Mutating a nanobody against a MoaD/ThiS family protein

The target is a MoaD/ThiS family protein from a Candidatus Bathyarchaeota archaeon. Its site combines hydrophobic strand residues with neighboring loops, several charged side chains and a glycine-rich tail.

Target sequence: MKVKVKYFAIFREITNKRDEELELQEGATVKDLLKILSDKYGKKFKDLVFNGEIVSDRVLMLVDGVNIYSLNNLETKLNENSTFVILPPVGGGG

Starting nanobody (VHH): DVQLQASGGGSVQAGGSLRLSCVASQNFSRSFLFGWYRQVPGSQRERVALILGTDTDLAGSVEGRFTISRDNAKNSIYLQMNNLKPEDSAVYYCRAWYRNDYWGQGTQVTVSS

A model of the two together, with the target as the first chain:
């Protein structure tokens, strides 16, 4: 199945892309997608997304415009032509 | 709560231009994601454009014709639509991902062939 990943801010710098299309296995989850991206982009990507072995709750992830916290978090299933958006935590001055 | 007020719709002939505006009731941080969506009756809303700070993303069907921008001093997000086509006819909605998911009221765009 095809999934489009869209990058903003530091993720655009790390990947040198605004977006990319990935071919995933049917039934793939956000967790599976993050593993693929981590392998592809290495330590810089991993360090932004994870605190050790746990996904950082400061990174916002949208599946088809919906924050995965409102879905099934990392176990959220992706579908054919899903759009995944990943955003770094954005600093308000507080 | 945040309220979003979309405006600037209207009727235009194919090849024409319109500029949509979305004004927020509260000051938005540069760090929040905003977008424009559109909906034809009987269909789901489709993403047209996203903006985070100065980074933008446009749907393939409008790339090269539409531009999304923001004016933080006016708490406003804009969609400049050039070279409009009849298939661009829809109700356009602005959206913000803030603490919650917020939608503005729609503004109708009608493009005649």
């Amino acid at each position: 199945m095809k999934v489009k990943v869209k990058y903003f801010a530091i993720f655009r710098e790390i990947t040198n892309k605004r977006d990319e299309e990935l071919e995933l296995q049917e039934g793939a989850t956000v967790k599976d997608l993050l593993k693929i991206l981590s392998d592809k982009y290495g330590k810089k990507f991993k360090d932004l997304v994870f605190n050790g072995e746990i996904v950082s709750d400061r990174v916002l992830m949208l599946v088809d415009g919906v924050n995965i916290y409102s879905l099934n978090n990392l176990e959220t299933k992706l579908n054919e032509n899903s759009t995944f958006v990943i955003l770094p935590p954005v600093g308000g001055g507080g | 709560d945040v309220q979003l007020q979309a405006s600037g719709g209207g009727s235009v002939q194919a090849g024409g231009s319109l500029r949509l505006s979305c004004v927020a009731s509260q000051n938005f941080s540069r760090s929040f994601l905003f977008g424009w969506y559109r909906q034809v009756p009987g269909s789901q809303r489709e993403r047209v454009a996203l903006i985070l700070g100065t980074d933008t993303d446009l749907a393939g069907s409008v790339e090269g014709r539409f531009t999304i921008s923001r004016d933080n001093a006016k708490n406003s997000i804009y969609l400049q639509m050039n070279n409009l086509k009849p298939e661009d006819s829809a109700v356009y909605y602005c959206r913000a991902w803030y603490r919650n998911d917020y939608w503005g009221q729609g503004t109708q765009v009608t493009v005649s062939s």

All structures and binding changes here come from computer prediction, not measurement. Residues are numbered sequentially along each chain, not by an antibody scheme, and belong to the nanobody unless marked as the target's. Each design is compared with the parent sequence, the best found so far, and its mutations carry forward only if it ranks higher.

At the start, CDR1 rests S31 against target V90 and L33 against target L87. In CDR2, L50 and L52 meet target F8, while D55 and D57 form salt bridges with target R12 and K6, respectively. In CDR3, R95 and W97 hydrogen-bond to the backbone of target G65.

The first design, S31T, ranks lower. Serine lies against target V90, and with threonine the complex cannot be placed reliably. The added methyl group may fit poorly beside the target's tail.

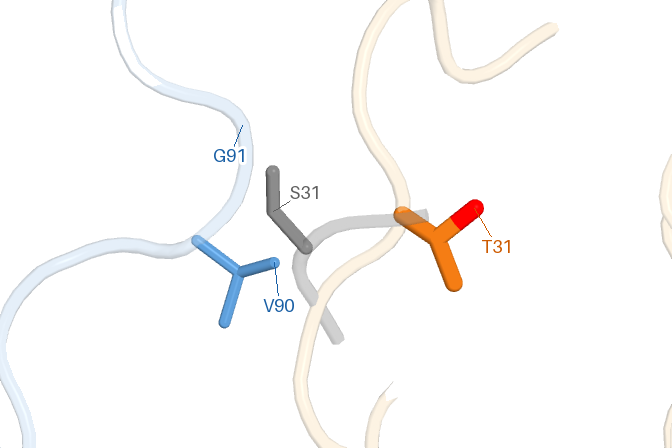
S31T is shown near target V90 and G91, with the old side chain gray, the new one orange and target residues blue. These views use one predicted model apiece and draw its polar contacts as dashes; the text goes by what most predictions agree on, which may be fewer bonds.

Combining L33M with D57Y gives a predicted loss. The mutations replace the leucine touching target L87 and the aspartate that meets target F8 and pairs with target K6. Tyrosine cannot form that salt bridge, but the new arrangement is uncertain and either mutation could be responsible.

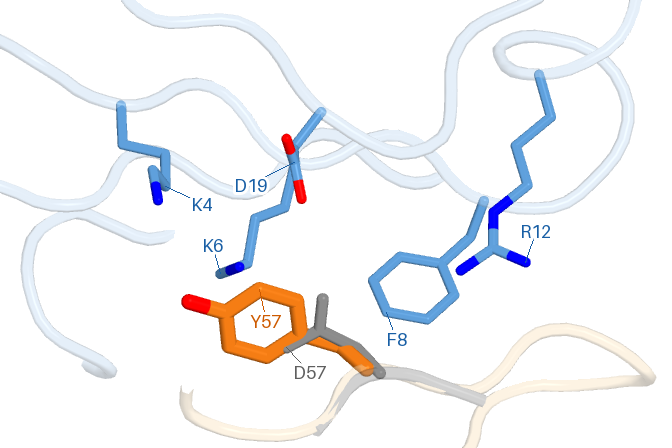
D57Y is overlaid on the earlier pose near target K6, F8, R12 and D19.

S31F ranks below the parent sequence. A bulky ring replaces the serine beside target V90, and no dependable binding geometry emerges. Together with the threonine result, this suggests that a small side chain suits the position.

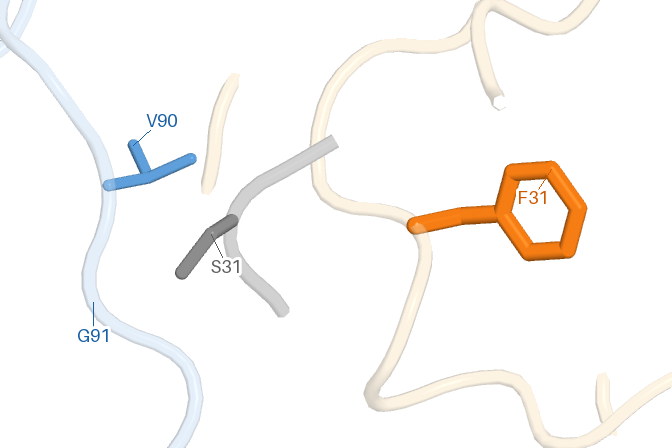
S31F is overlaid on the earlier pose near target V90 and G91.

W97V brings a predicted gain and enters the parent sequence. Tryptophan touches target L62 and hydrogen-bonds to the backbone of target G65, whereas valine meets target L60. The nanobody shifts, and D55 loses contact with target F8. A compact hydrophobic side chain may let CDR3 settle better against these leucines, even without the hydrogen bond.

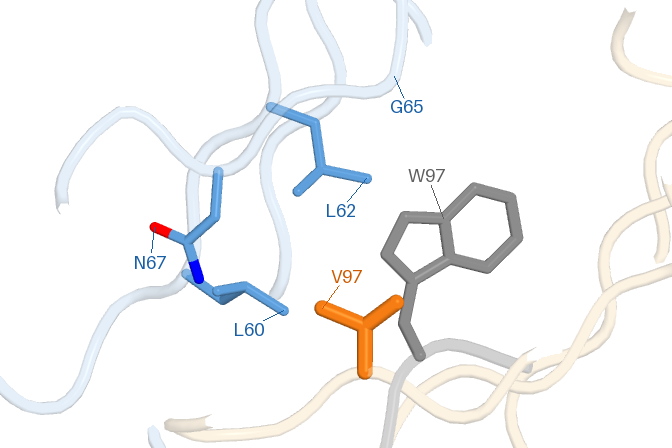
W97V appears with target L60, L62, G65 and N67.

With D55M and Y98W, the design ranks far lower. In the parent sequence, D55 pairs with target R12 and hydrogen-bonds to the backbone of target A9, while Y98 leans on target V90. The variant has no trustworthy placement. Losing the aspartate's polar interactions is a plausible cause, though the larger ring at 98 may contribute.

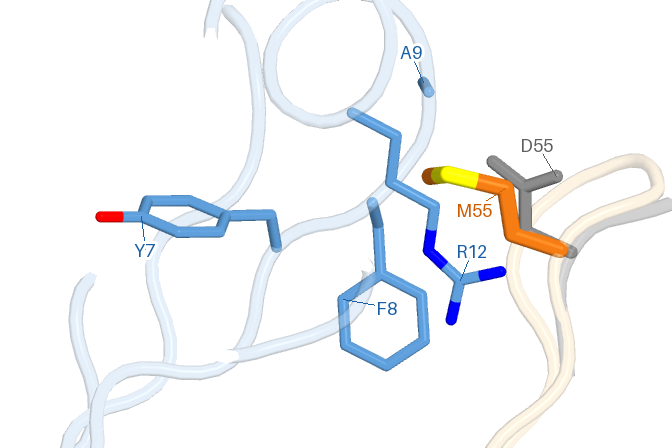
D55M is overlaid on the earlier pose near target F8, A9 and R12.

G53L together with Y98G ranks higher, and both carry forward. Position 53, in CDR2, has no steady target contact before or after. At 98, glycine gives up the ring's contact with target V90 and only grazes target L60 and N67. Less bulk or more flexibility may help CDR3, but the two mutations' effects cannot be separated.

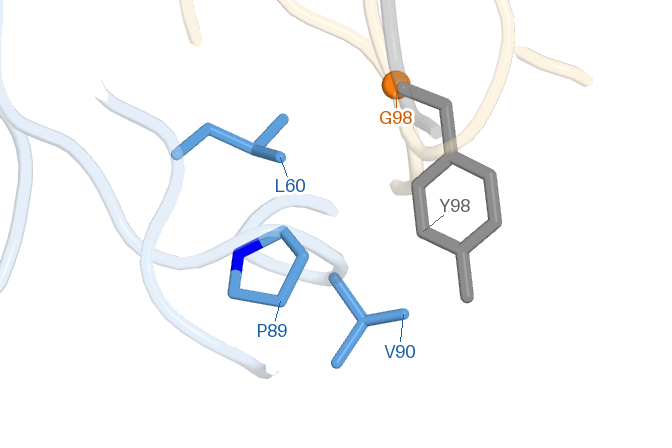
Y98G appears with target L60, P89 and V90.

R30E leaves the ranking essentially unchanged and is not kept. This CDR1 arginine brushes target V90 and G92, and glutamate brushes only the valine. Tolerance of a charge reversal suggests that charge matters little here.

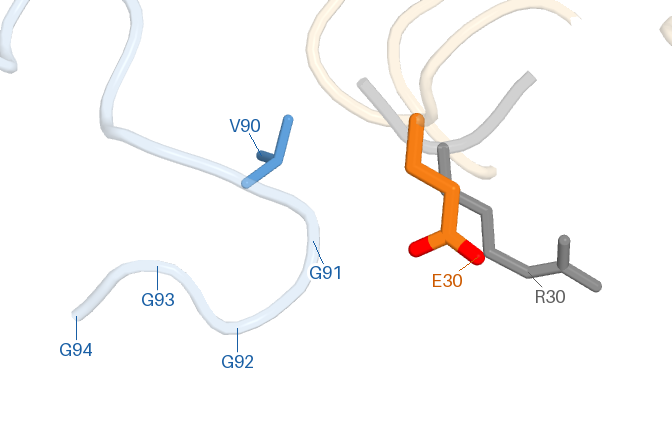
R30E appears beside the target's tail, V90 through G94.

Pairing S31A with D55A produces a large predicted loss. S31 only skims the target's tail in the parent sequence, while D55 engages target F8, A9 and R12, and the variant's placement is unresolved. Alanine cannot replace a carboxylate's salt bridge or hydrogen bond, so suspicion falls on D55A. However, mutations at 31 have also ranked lower on their own.

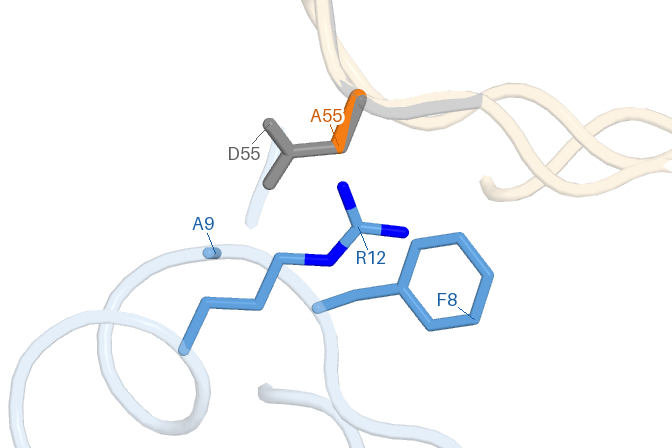
D55A is overlaid on the earlier pose near target F8, A9 and R12.

L52F ranks higher and joins the parent sequence. Leucine contacts target F8 and L87, and phenylalanine keeps both while reaching target A9 and P88, although L33 loses a contact with target F8. The broad aromatic ring probably covers this hydrophobic patch more fully.

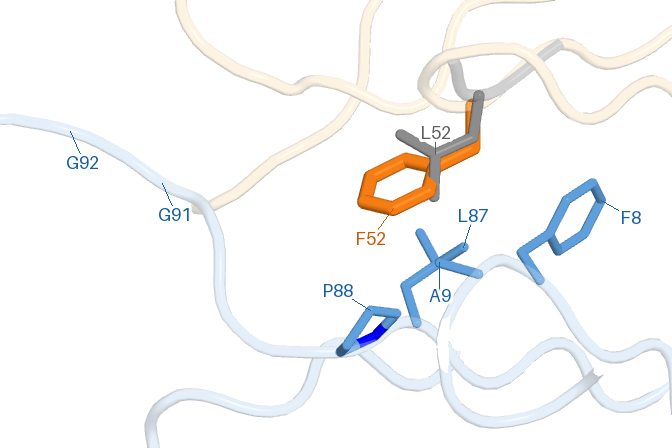
L52F appears with target F8, A9, L87 and P88.

For D55W, the predicted loss is large. Tryptophan removes the charge facing target R12 and the hydrogen-bond acceptor for the backbone of target A9, leaving no reliable model of the complex. This single mutation shows that position 55 matters, although added bulk may hurt alongside the lost polar interactions.

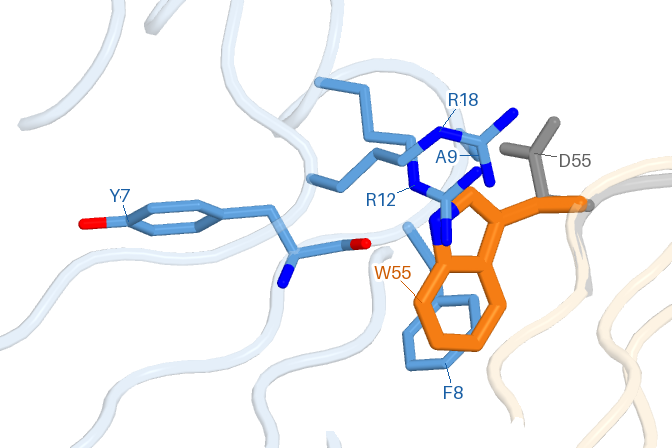
D55W is overlaid on the earlier pose near target F8, A9, R12 and R18.

L50A ranks about level with the parent sequence, so leucine stays. Positions 50 and 55 both lose contact with target F8, but L33 picks it up and S31 settles against target V90. These adjustments may offset the smaller side chain.

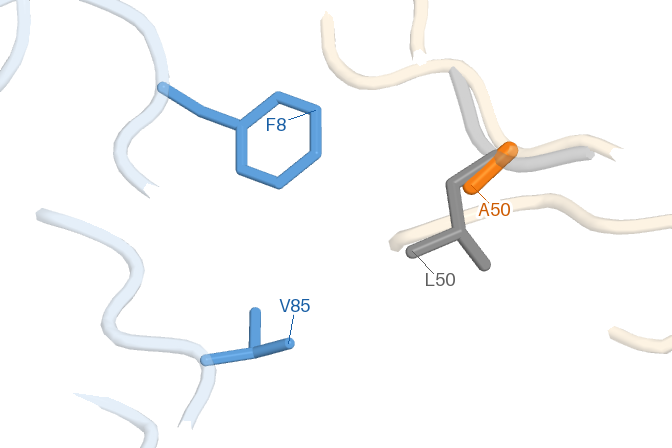
L50A appears with target F8 and V85.

A design carrying R30S and F52A ranks lower. S30 contacts target V90 and hydrogen-bonds to its backbone, and S31 gains target P89. Meanwhile, A52 keeps target F8 and L87 but no longer reaches target A9 or P88. The missing ring seems to outweigh the new CDR1 contacts.

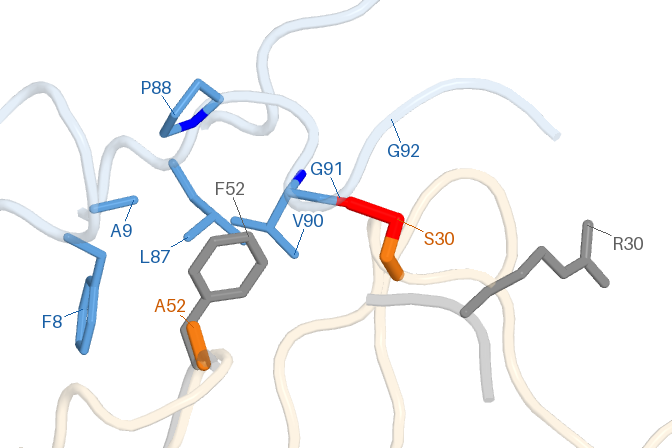
F52A and R30S appear with target F8, A9, L87, P88 and V90.

F52M results in a predicted loss. Methionine retains target F8, L87 and P88 but misses target A9, while L33 regains target F8. Like leucine, a flexible aliphatic chain appears to fill this patch less well than a flat ring.

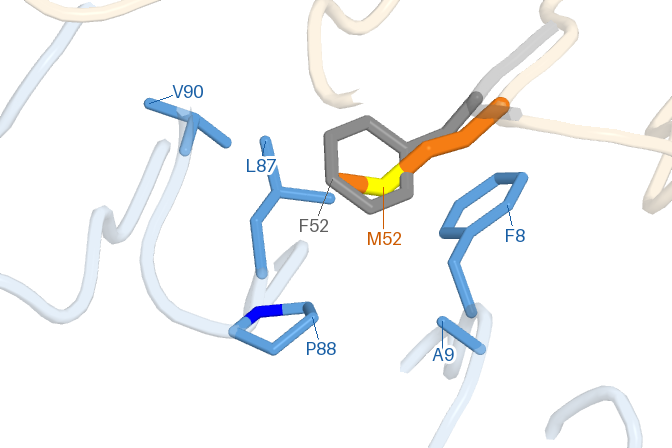
F52M appears with target F8, A9, L87, P88 and V90.

S31N plus L53G falls below the parent sequence in rank. Asparagine extends serine's faint contact with target V90 along target P89 through G93, and glycine gives up leucine's glancing contact with target A9. Such light contacts do not explain the result or show which mutation causes it.

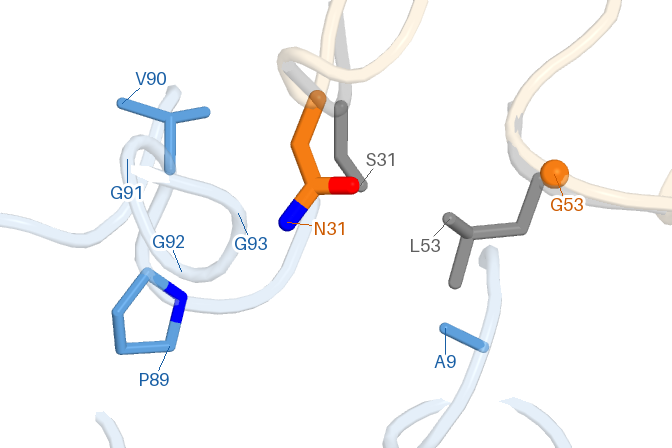
S31N and L53G appear with target A9 and P89 through G93.

R30S with F34L yields a predicted gain, and both are kept. Like the arginine it replaces, S30 only skims the target's tail. Position 34, also in CDR1, has no steady target contact in either form, and D55 loses contact with target F8. The contacts leave this gain unexplained, and neither mutation can be credited alone.

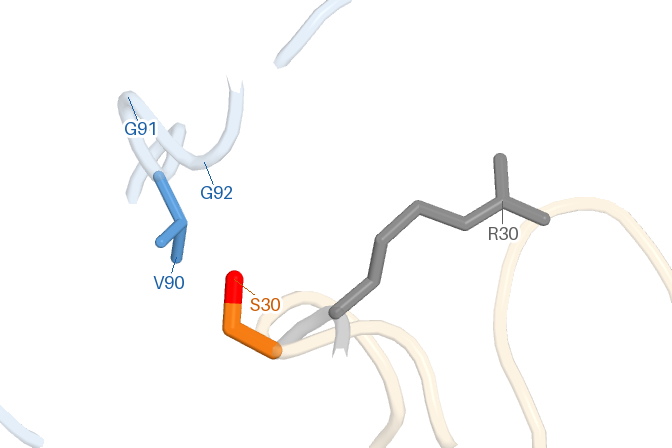
R30S appears with target V90, G91 and G92.

L33W ranks far lower. Leucine sits against target L87, and with tryptophan the nanobody's position becomes uncertain. The large indole probably crowds this part of the interface.

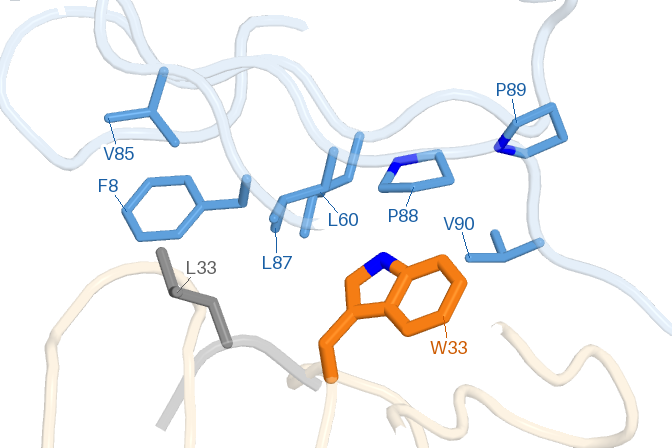
L33W is overlaid on the earlier pose near target F8, L60, V85 and L87.

The best design carries R30S, F34L, L52F, G53L, W97V and Y98G. It ranks far higher than the start, and its interface is predicted with confidence.

Final sequence: DVQLQASGGGSVQAGGSLRLSCVASQNFSSSFLLGWYRQVPGSQRERVALIFLTDTDLAGSVEGRFTISRDNAKNSIYLQMNNLKPEDSAVYYCRAVGRNDYWGQGTQVTVSS

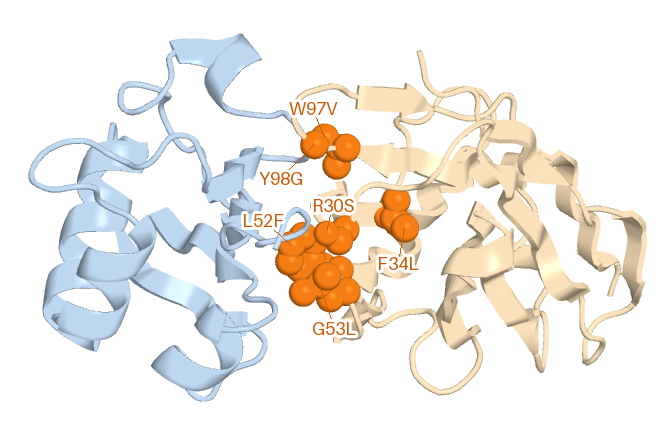
The final complex shows the target in pale blue and the nanobody in pale orange, with side chains that differ from the start as orange spheres.

Against this target, the predictions favor hydrophobic packing flanked by polar anchors, much of it from CDR2. They favor aspartate at 55, facing target R12 and the backbone of target A9, and phenylalanine at 52, covering target F8, A9, L87, P88 and V90. D57 pairs with target K6, though it is never mutated alone. The backbone of T56 hydrogen-bonds to target R12 and R18, and R95 to the backbone of target G65, but both positions are untested.

Elsewhere, the predictions favor modest size: serine at 31, leucine at 33 against target L87, and valine at 97, which meets target L62 in the final model. L53 and G98 are favored as a pair, with L53 ending up against target V90 and the G98 backbone hydrogen-bonding to target N67. Positions 30 and 50 appear more tolerant. The changes to avoid are replacing D55, removing the ring at 52, enlarging position 31 and placing tryptophan at 33.